The starting design is a 66-residue helical minibinder that lies against a DUF2690 domain-containing protein from Actinomycetes, using its first two helices and their neighbouring loops.

Target sequence: MKSTALIAAAALTLLVAPDAQAASCSGRSCNDKDPVATGCSSGSTVADSSPMYPSGTAELRWSPTCKTNWVRITNYPGGDSGLRITVWSSSDRVGFIAPGTPGNHWGNMVYAPGCARGEVLYVAKDGSHQTERLASSDC

Starting binder: DKEKEMAKKMVEQAIAKEKHGGPSPEEVFEAIYRFGKDDEMFKDMNWEKFKKEYLKELKKLKEENQ

In silico complex, binder last:
Amino acid sequence: MKSTALIAAAALTLLVAPDAQAASCSGRSCNDKDPVATGCSSGSTVADSSPMYPSGTAELRWSPTCKTNWVRITNYPGGDSGLRITVWSSSDRVGFIAPGTPGNHWGNMVYAPGCARGEVLYVAKDGSHQTERLASSDC
Amino acid sequence: DKEKEMAKKMVEQAIAKEKHGGPSPEEVFEAIYRFGKDDEMFKDMNWEKFKKEYLKELKKLKEENQ
């Protein structure tokens, strides 16, 4: 029998995980960029959260991929102002003004490999001035 | 031209947010116009020029999607 099947096993090298290649920025280059469009929100976690008044949630998000934080708001009922979102670390500070409409909102990223803080200033429908404050556990 | 560059950046960011369930670029503009005038981020902004550039960029991108 003369059939030598040379099956060169092409070793399928394991592909590098695509998540690290999906983000379009990392570190300080992410400052003031959108966490969703950059891919930084993929695999993000909640570093802190606070209820909003009278309902809705403000979250401080963490991207281990990008080393960034931002504020996400879910189920906001709407109010009498825009949402003034600020997020900062020891080195950088980023602001964003979102509409005060019902629904979901989020700000832009700050480079924050350690302690990160967030703040949302808004006026609720009843006219009350509100502040939500967020801090990662390293703070 | 700082107004043009800021407007282009903010329209692009607003479109990205709208695409993922956020508010429209028109709603974002209204918030900036009503609530941004006292914000350091917009210090020394020529607001008439910024509005013109924002609406121009938004119209351009809407027409490109037809």

On binder helix 1, Lys9 and Gln13 make polar contacts with target Asp32, Lys17 pairs with target Asp34, and His20 rests against target Val36 and Trp106. Helix 2 covers target Pro99 and reaches the stretch from Ser81 to Arg84, while the loop after it meets target Gly95 and Ile97. Every structure and binding effect here is a prediction model's presumably sensible guess, and none has been measured.

## Candidate 1: H20Y and G36L

Binder His20 sits on target Val36 and Trp106, while Gly36 only grazes target Arg84 and Ile97. With both replaced, the candidate outperforms the starting design in silico and becomes the parent sequence, the best so far and the base for further changes.

Tyr20 keeps the histidine's contacts and adds target Ala37, and Leu36 settles onto target Ile97. Binder Phe35 gains packing but loses a backbone hydrogen bond to target Arg84. Extra buried surface probably helps, though this comparison cannot divide the credit.

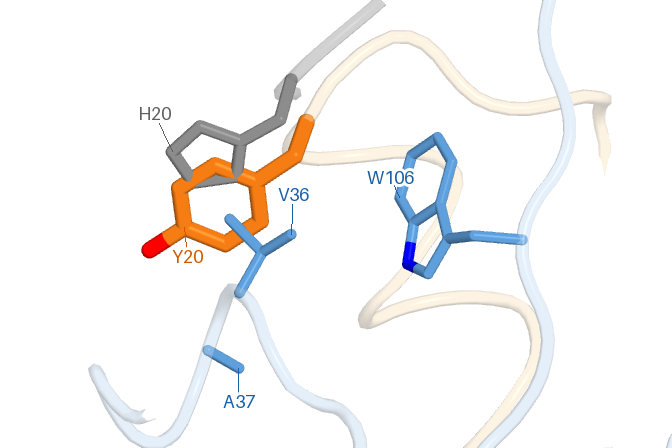
H20Y beside target Val36, Ala37 and Trp106, with the old side chain in gray, the new one in orange and target residues in blue. Dashes in these pictures mark polar contacts in a single prediction; the text goes by what most predictions agree on, which may be fewer bonds.

## Candidate 2: A31L and F35H

On helix 2, Ala31 touches target Pro99, and Phe35 spreads over target Ser81 through Arg84 and Ile97. The replacements are expected to reduce affinity sharply. The model cannot place this binder reliably, so there are no new contacts to read. Leucine may crowd the proline, or histidine may be too polar for its patch.

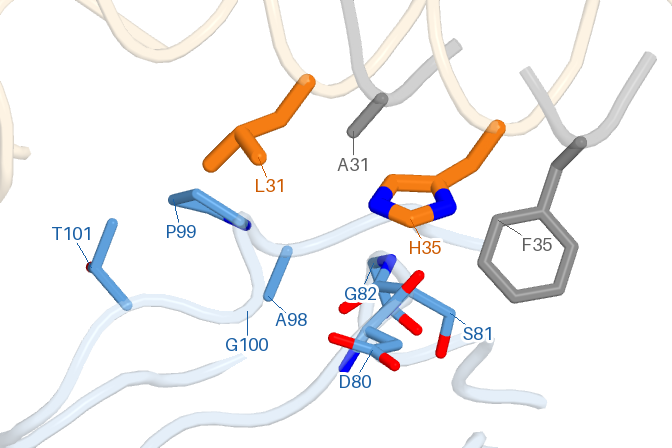
F35H and A31L with target Asp80 to Gly82 and Ala98 to Thr101.

## Candidate 3: K17Y

Binder Lys17 forms a salt bridge with target Asp34, hydrogen bonds to target Asn108 and lies along target Phe96, Trp106 and Gly107. Tyrosine here is far inferior by the score, and no dependable pose emerges. Lysine offers a slim hydrocarbon stem to the aromatic rings and a positive tip to the aspartate, a combination that a neutral ring probably cannot match.

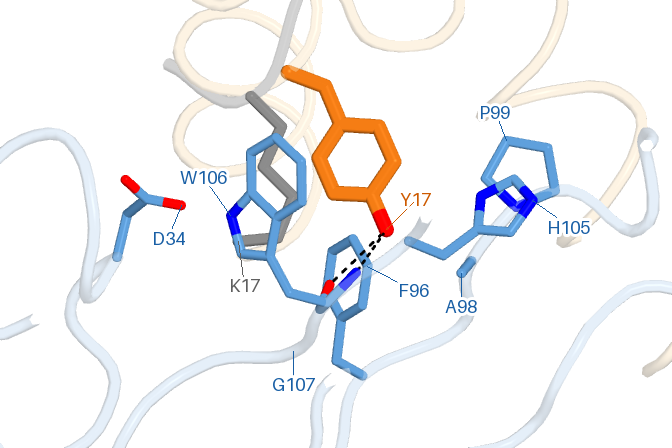
K17Y among target Asp34, Phe96, Trp106 and Gly107.

## Candidate 4: Y20W and I32M

In the parent sequence, Tyr20 covers target Val36, Ala37 and Trp106, and Ile32 just brushes target Ile97. The modelled interaction gets much weaker with this pair, leaving the binder's position uncertain. The indole may be too broad for the site, or flexible methionine may support helix 2 less well than isoleucine.

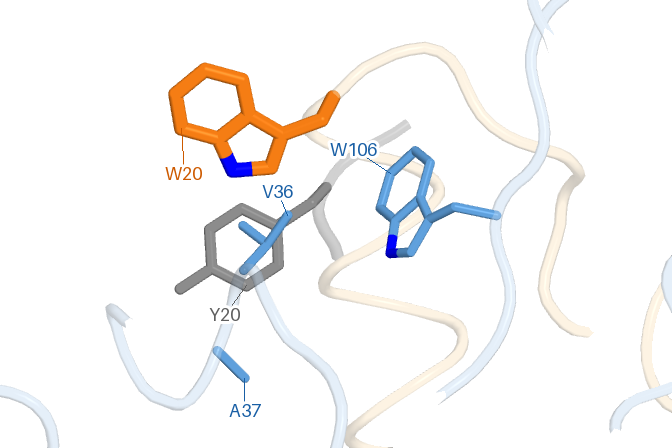
Y20W next to target Val36, Ala37 and Trp106.

## Candidate 5: P23F and V28Y

Pro23, in the binder's first loop, leans on target Pro99, and Val28 has only glancing contact with target Phe96, Ile97 and Pro99. Making both aromatic yields a candidate that badly underperforms in silico, with no trustworthy placement. Two large rings may be more than the space around the target proline can hold.

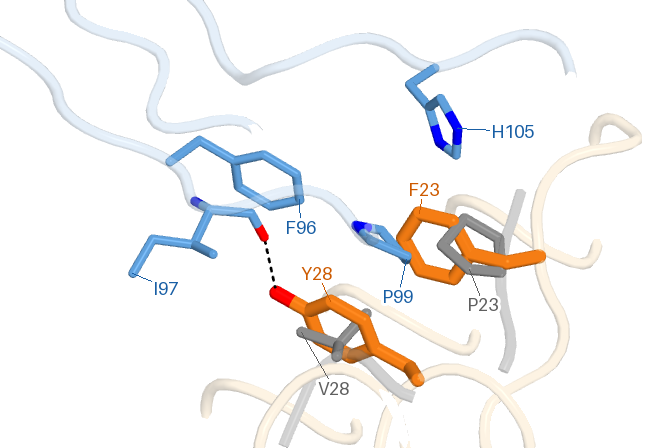
P23F and V28Y near target Phe96, Ile97, Pro99 and His105.

## Candidate 6: K17L and V28F

These replacements change Lys17, the partner of target Asp34, and Val28, at the fringe of target Phe96, Ile97 and Pro99. Predicted affinity falls steeply, and the model settles on no clear complex. Leucine can make neither the lysine's salt bridge nor its hydrogen bond, which is a plausible cause, although a ring at position 28 could also be responsible.

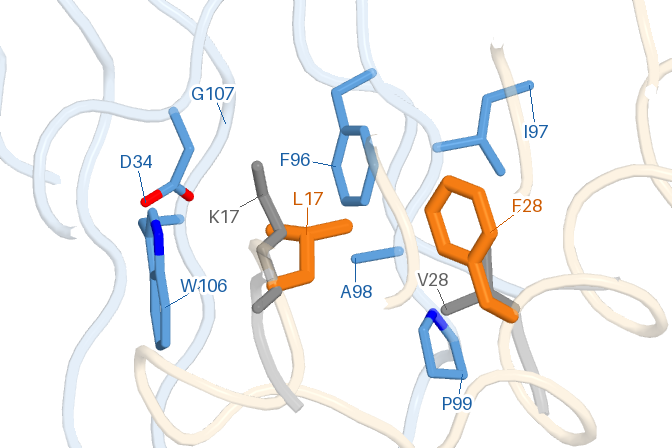
K17L and V28F, overlaid on the parent sequence's pose, with target Asp34, Phe96, Pro99 and Trp106.

## Candidate 7: F35I

Binder Phe35 lies across target Ser81, Gly82, Leu83, Arg84 and Ile97. Isoleucine in its place is expected to enhance affinity greatly, and this candidate becomes the parent sequence.

Ile35 retains only target Gly82, Arg84 and Ile97. Elsewhere, two contacts lost in the first candidate return: binder Pro23 with target His105, and binder Val28 with target Pro99. A more compact hydrophobic side chain may let the whole helix seat better, even though it touches fewer residues itself.

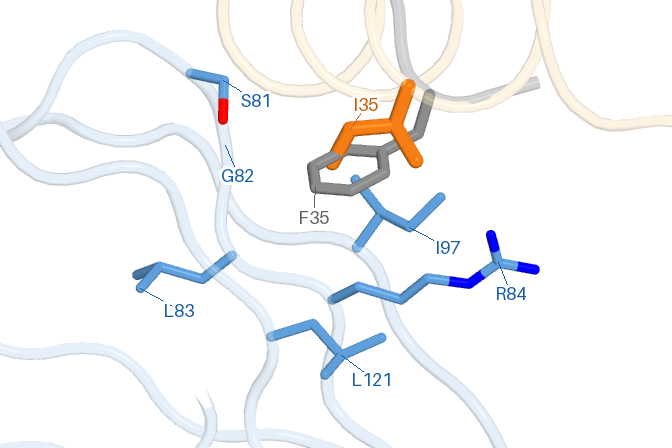
F35I with target Ser81 to Arg84, Ile97 and Leu121.

## Candidate 8: K17Y and Y20W

Binder Lys17 and Tyr20 share target Trp106, with the lysine also reaching target Asp34 and the tyrosine target Val36 and Ala37. By the score, the double replacement is far inferior to the parent sequence. Its binding geometry is unresolved. K17Y was already costly alone, so this says little about tryptophan at position 20.

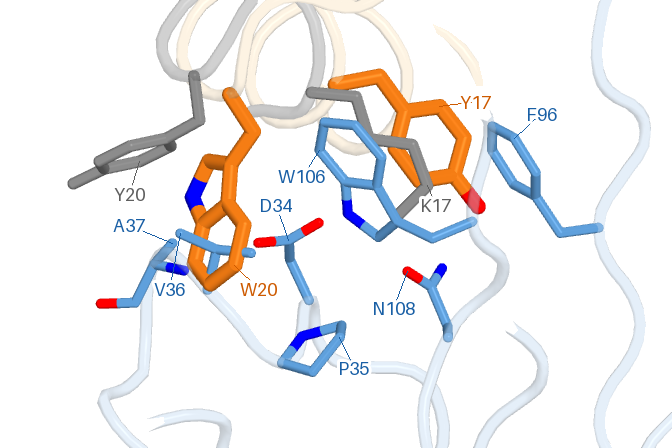
K17Y and Y20W, superimposed on the parent sequence's pose, with target Asp34, Val36, Phe96 and Trp106.

## Candidate 9: I35R

Binder Ile35 nestles against target Gly82, Arg84 and Ile97. With arginine there, the modelled interaction becomes far weaker and no reliable pose remains. The likely trouble is a long, positively charged side chain on a nonpolar contact, right beside the target's own arginine.

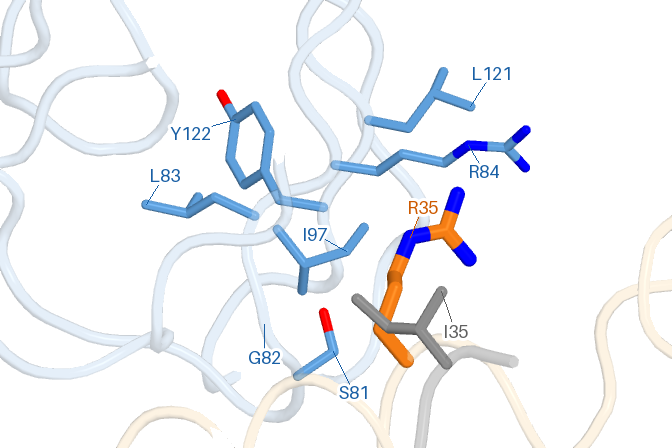
I35R near target Gly82, Arg84, Ile97 and Leu121.

## Candidate 10: E27I

Binder Glu27 rests against target Pro99. Replacing it with isoleucine is expected to reduce affinity. Ile27 still touches that proline, but binder Pro23 slips away from target His105. The position may be largely exposed to water, where a charged residue that favors helices would suit better than a branched hydrophobic one.

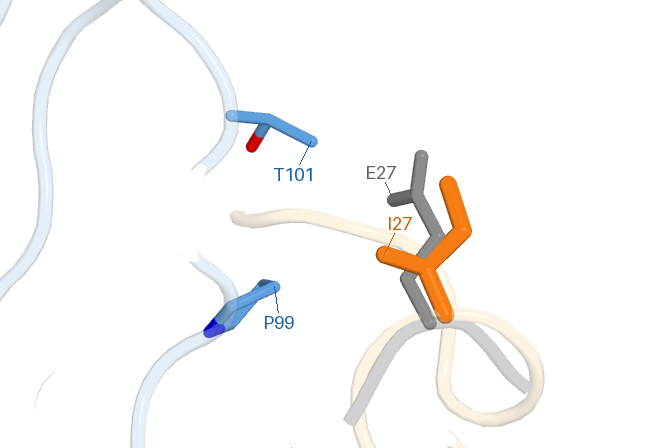
E27I beside target Pro99 and Thr101.

## Candidate 11: G22A

Gly22, in the loop between the binder's first two helices, makes only faint contact with target Trp106. The alanine candidate underperforms by a wide margin in silico and cannot be placed with confidence. Glycine allows backbone angles that other residues resist, so the methyl group may strain the turn, or it may simply lack room.

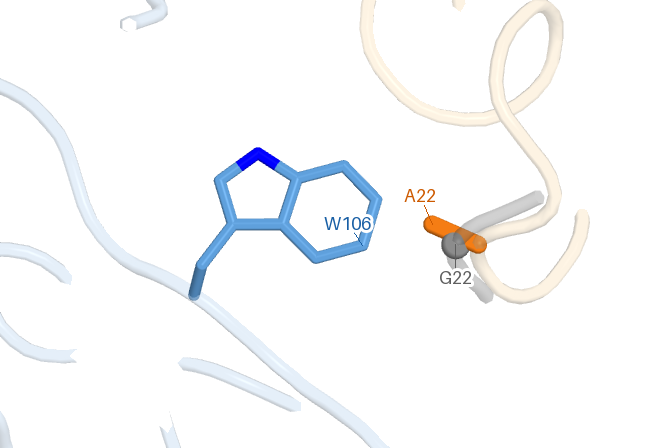
G22A next to target Trp106.

## Candidate 12: V28I

Binder Val28 now touches target Pro99, and isoleucine lengthens it by one carbon. The modelled interaction gets stronger, so V28I joins the parent sequence.

Ile28 spans target Phe96 and Pro99, probably filling a small gap. Helix 1 adjusts too: Gln13 packs against target Asp32 and Phe96, and exchanges a hydrogen bond to the backbone of target Asp32 for one to that of Gly95. Binder Lys9 loses its salt bridge with target Asp32.

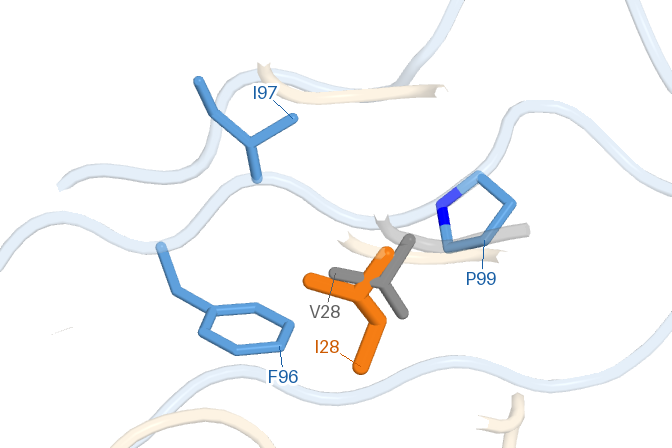
V28I with target Phe96, Ile97 and Pro99.

## Candidate 13: L36G

Binder Leu36 lies on target Ile97, and this replacement restores the original glycine. The result is far inferior by the score. Gly36 has no lasting contact with the target, and helix 1 returns to its earlier polar contacts, including the bridge from Lys9 to target Asp32. This isolates one half of the first candidate: Leu36 matters in the current parent sequence, probably by covering target Ile97 and perhaps by steadying its helix.

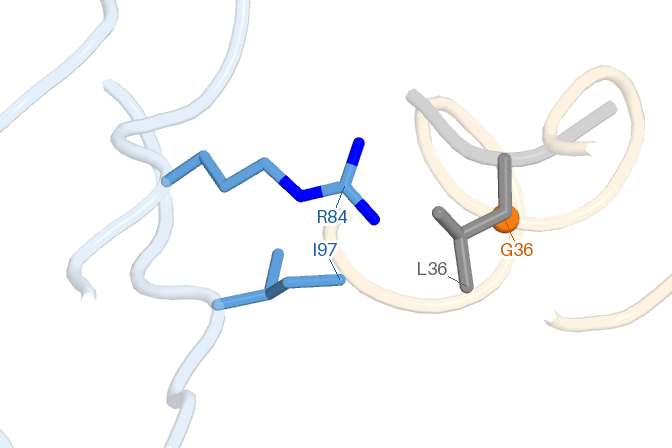
L36G beside target Arg84 and Ile97.

## Candidate 14: P23A and R34L

Binder Pro23 contacts target Pro99, while Arg34 scarcely reaches target Asp80. Predicted affinity is about unchanged, and the parent sequence stays. Ala23 preserves the proline contact, and Leu34 finds no consistent partner. Apparently neither the ring at 23 nor the charge at 34 is essential, though opposing effects could cancel.

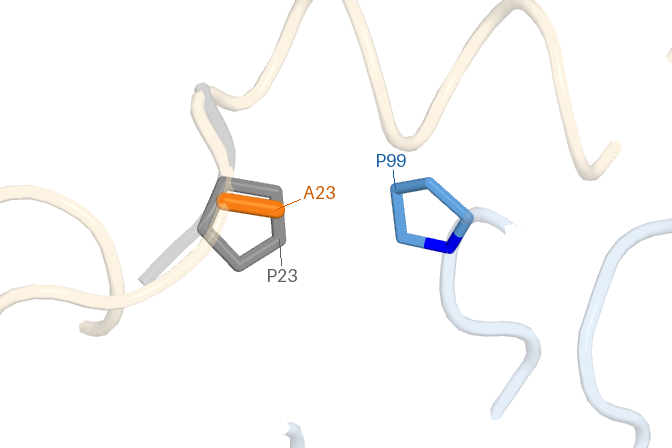
P23A next to target Pro99.

## Candidate 15: P23V and A31L

Binder Pro23 and Ala31 both meet target Pro99. Together, these replacements are expected to reduce affinity severely, and the model finds no convincing arrangement. Both candidates containing A31L fare poorly, which suggests that position 31 has little spare room. It is never changed alone, however, and valine may also disturb the loop.

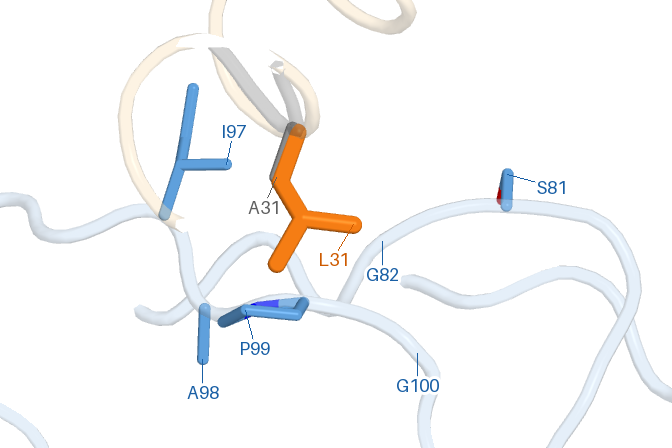
A31L, laid onto the parent sequence's pose, with target Ser81, Gly82 and Ile97 to Gly100.

## Candidate 16: E27K and R34L

Binder Glu27 now only skims target Pro99, as Arg34 does target Asp80. This candidate performs about level with the parent sequence in silico and is not carried forward. Lys27 lightly brushes target Pro99 and Thr101, while Leu34 again holds no stable contact. Both positions seem to lie on the rim of the interface.

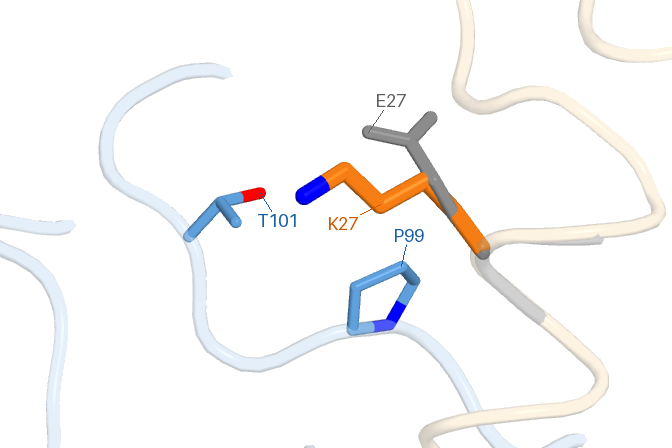
E27K near target Pro99 and Thr101.

## Candidate 17: W47F and L55F

Trp47 and Leu55 belong to binder helix 3, and neither has persistent contact with the target. When both become phenylalanine, the modelled interaction weakens greatly.

The new rings do not engage the target either. Binder Gln13 loses its packing against target Asp32 and Phe96 and its bond to target Gly95, while Lys9 regains its salt bridge. Direct contacts cannot explain the outcome, but a repacked binder core might shift the helices that face the target.

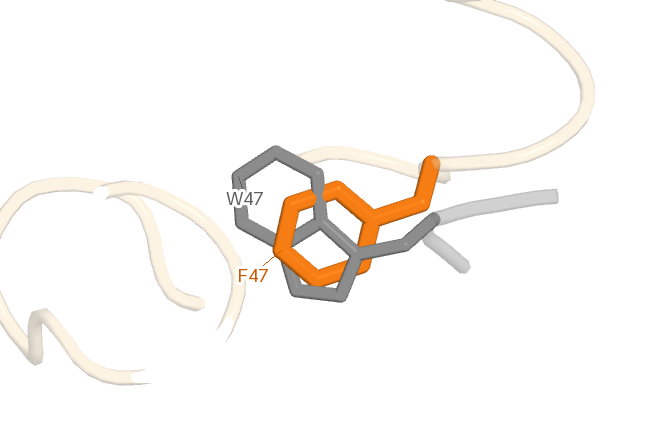
W47F, with no target residue close enough to be drawn.

## Candidate 18: E27K

Here the charge of binder Glu27, at the edge of target Pro99, is reversed on its own. The score is essentially the same, and the parent sequence is retained. Lys27 makes similarly marginal contact with the proline. Tolerance of either charge, alongside the earlier cost of isoleucine, fits a position that mostly faces water.

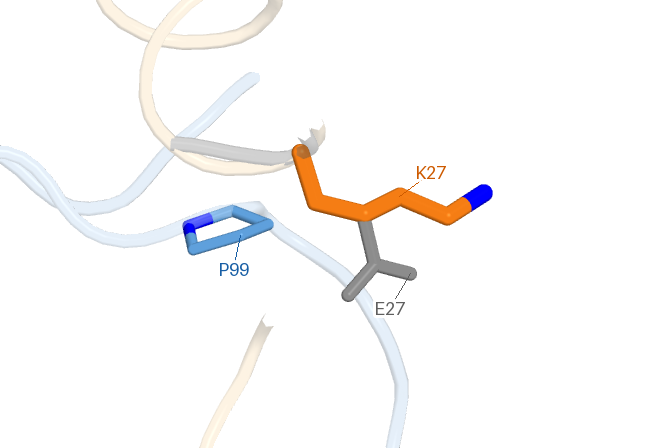
E27K beside target Pro99.

## Candidate 19: Q13Y

Binder Gln13 hydrogen bonds to target Asp32 and the backbone of target Gly95, lies against target Phe96, and bonds through its own backbone to target Asn108. Tyrosine heavily underperforms in silico, leaving no credible pose. A rigid ring probably cannot fit this network or reproduce the geometry of glutamine's amide.

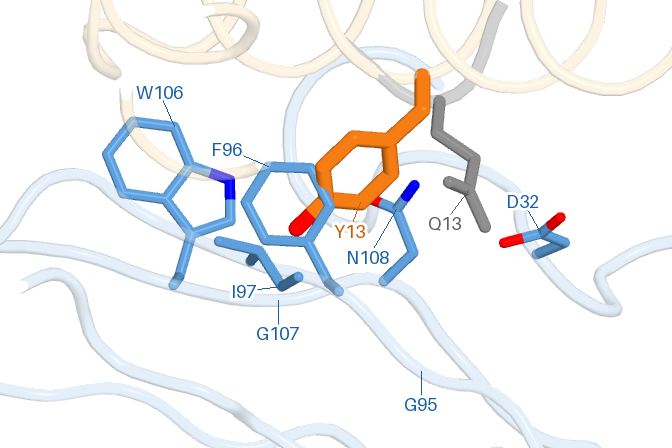
Q13Y, overlaid on the parent sequence's pose, with target Asp32, Gly95, Phe96 and Asn108.

## The resulting design

The best design is candidate 12, which carries H20Y, V28I, F35I and G36L. It is far superior to the starting design by the score, and its interface is predicted with confidence.

Final binder: DKEKEMAKKMVEQAIAKEKYGGPSPEEIFEAIYRILKDDEMFKDMNWEKFKKEYLKELKKLKEENQ

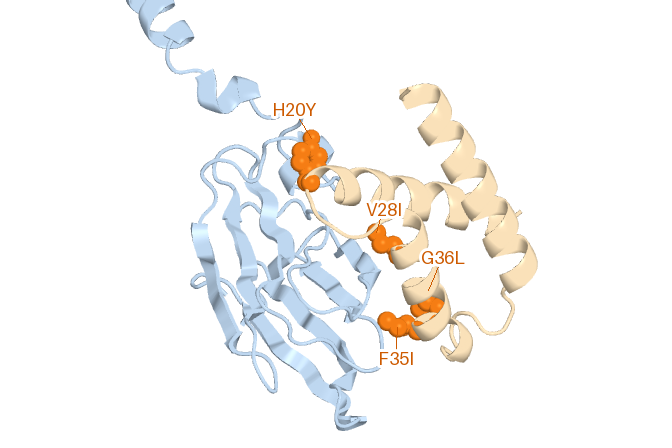
The whole final complex, with the target in pale blue, the binder in pale orange and the side chains that differ from the start as orange spheres.

## What this target wants

Along binder helix 1, the predictions favor precise polar chemistry: glutamine at 13 for target Asp32 and Gly95, and lysine at 17 to cross target Phe96 and Trp106 and pair with Asp34. Binder Ala16 also touches that aspartate. Tyrosine at 20 covers target Val36, Ala37 and Trp106, though its contribution is never isolated.

Along helix 2, they favor medium-sized aliphatic side chains: isoleucine at 28 against target Phe96 and Pro99, and isoleucines at 32 and 35 with leucine at 36 around target Ile97. Just beyond, binder Asp39 forms a salt bridge with target Arg84. Small residues appear to suit the tight spots, with glycine at 22, proline or alanine at 23, and probably alanine at 31. Position 27 accepts either charge, and 34 seems tolerant.

The predictions argue against tyrosine at binder positions 13 or 17, alanine at 22, isoleucine at 27, arginine or phenylalanine at 35, and glycine at 36. Paired replacements also suggest, less firmly, avoiding aromatic rings at 28, extra bulk at 31, and changes to the hydrophobic residues of helix 3, even though these have no steady hold on the target.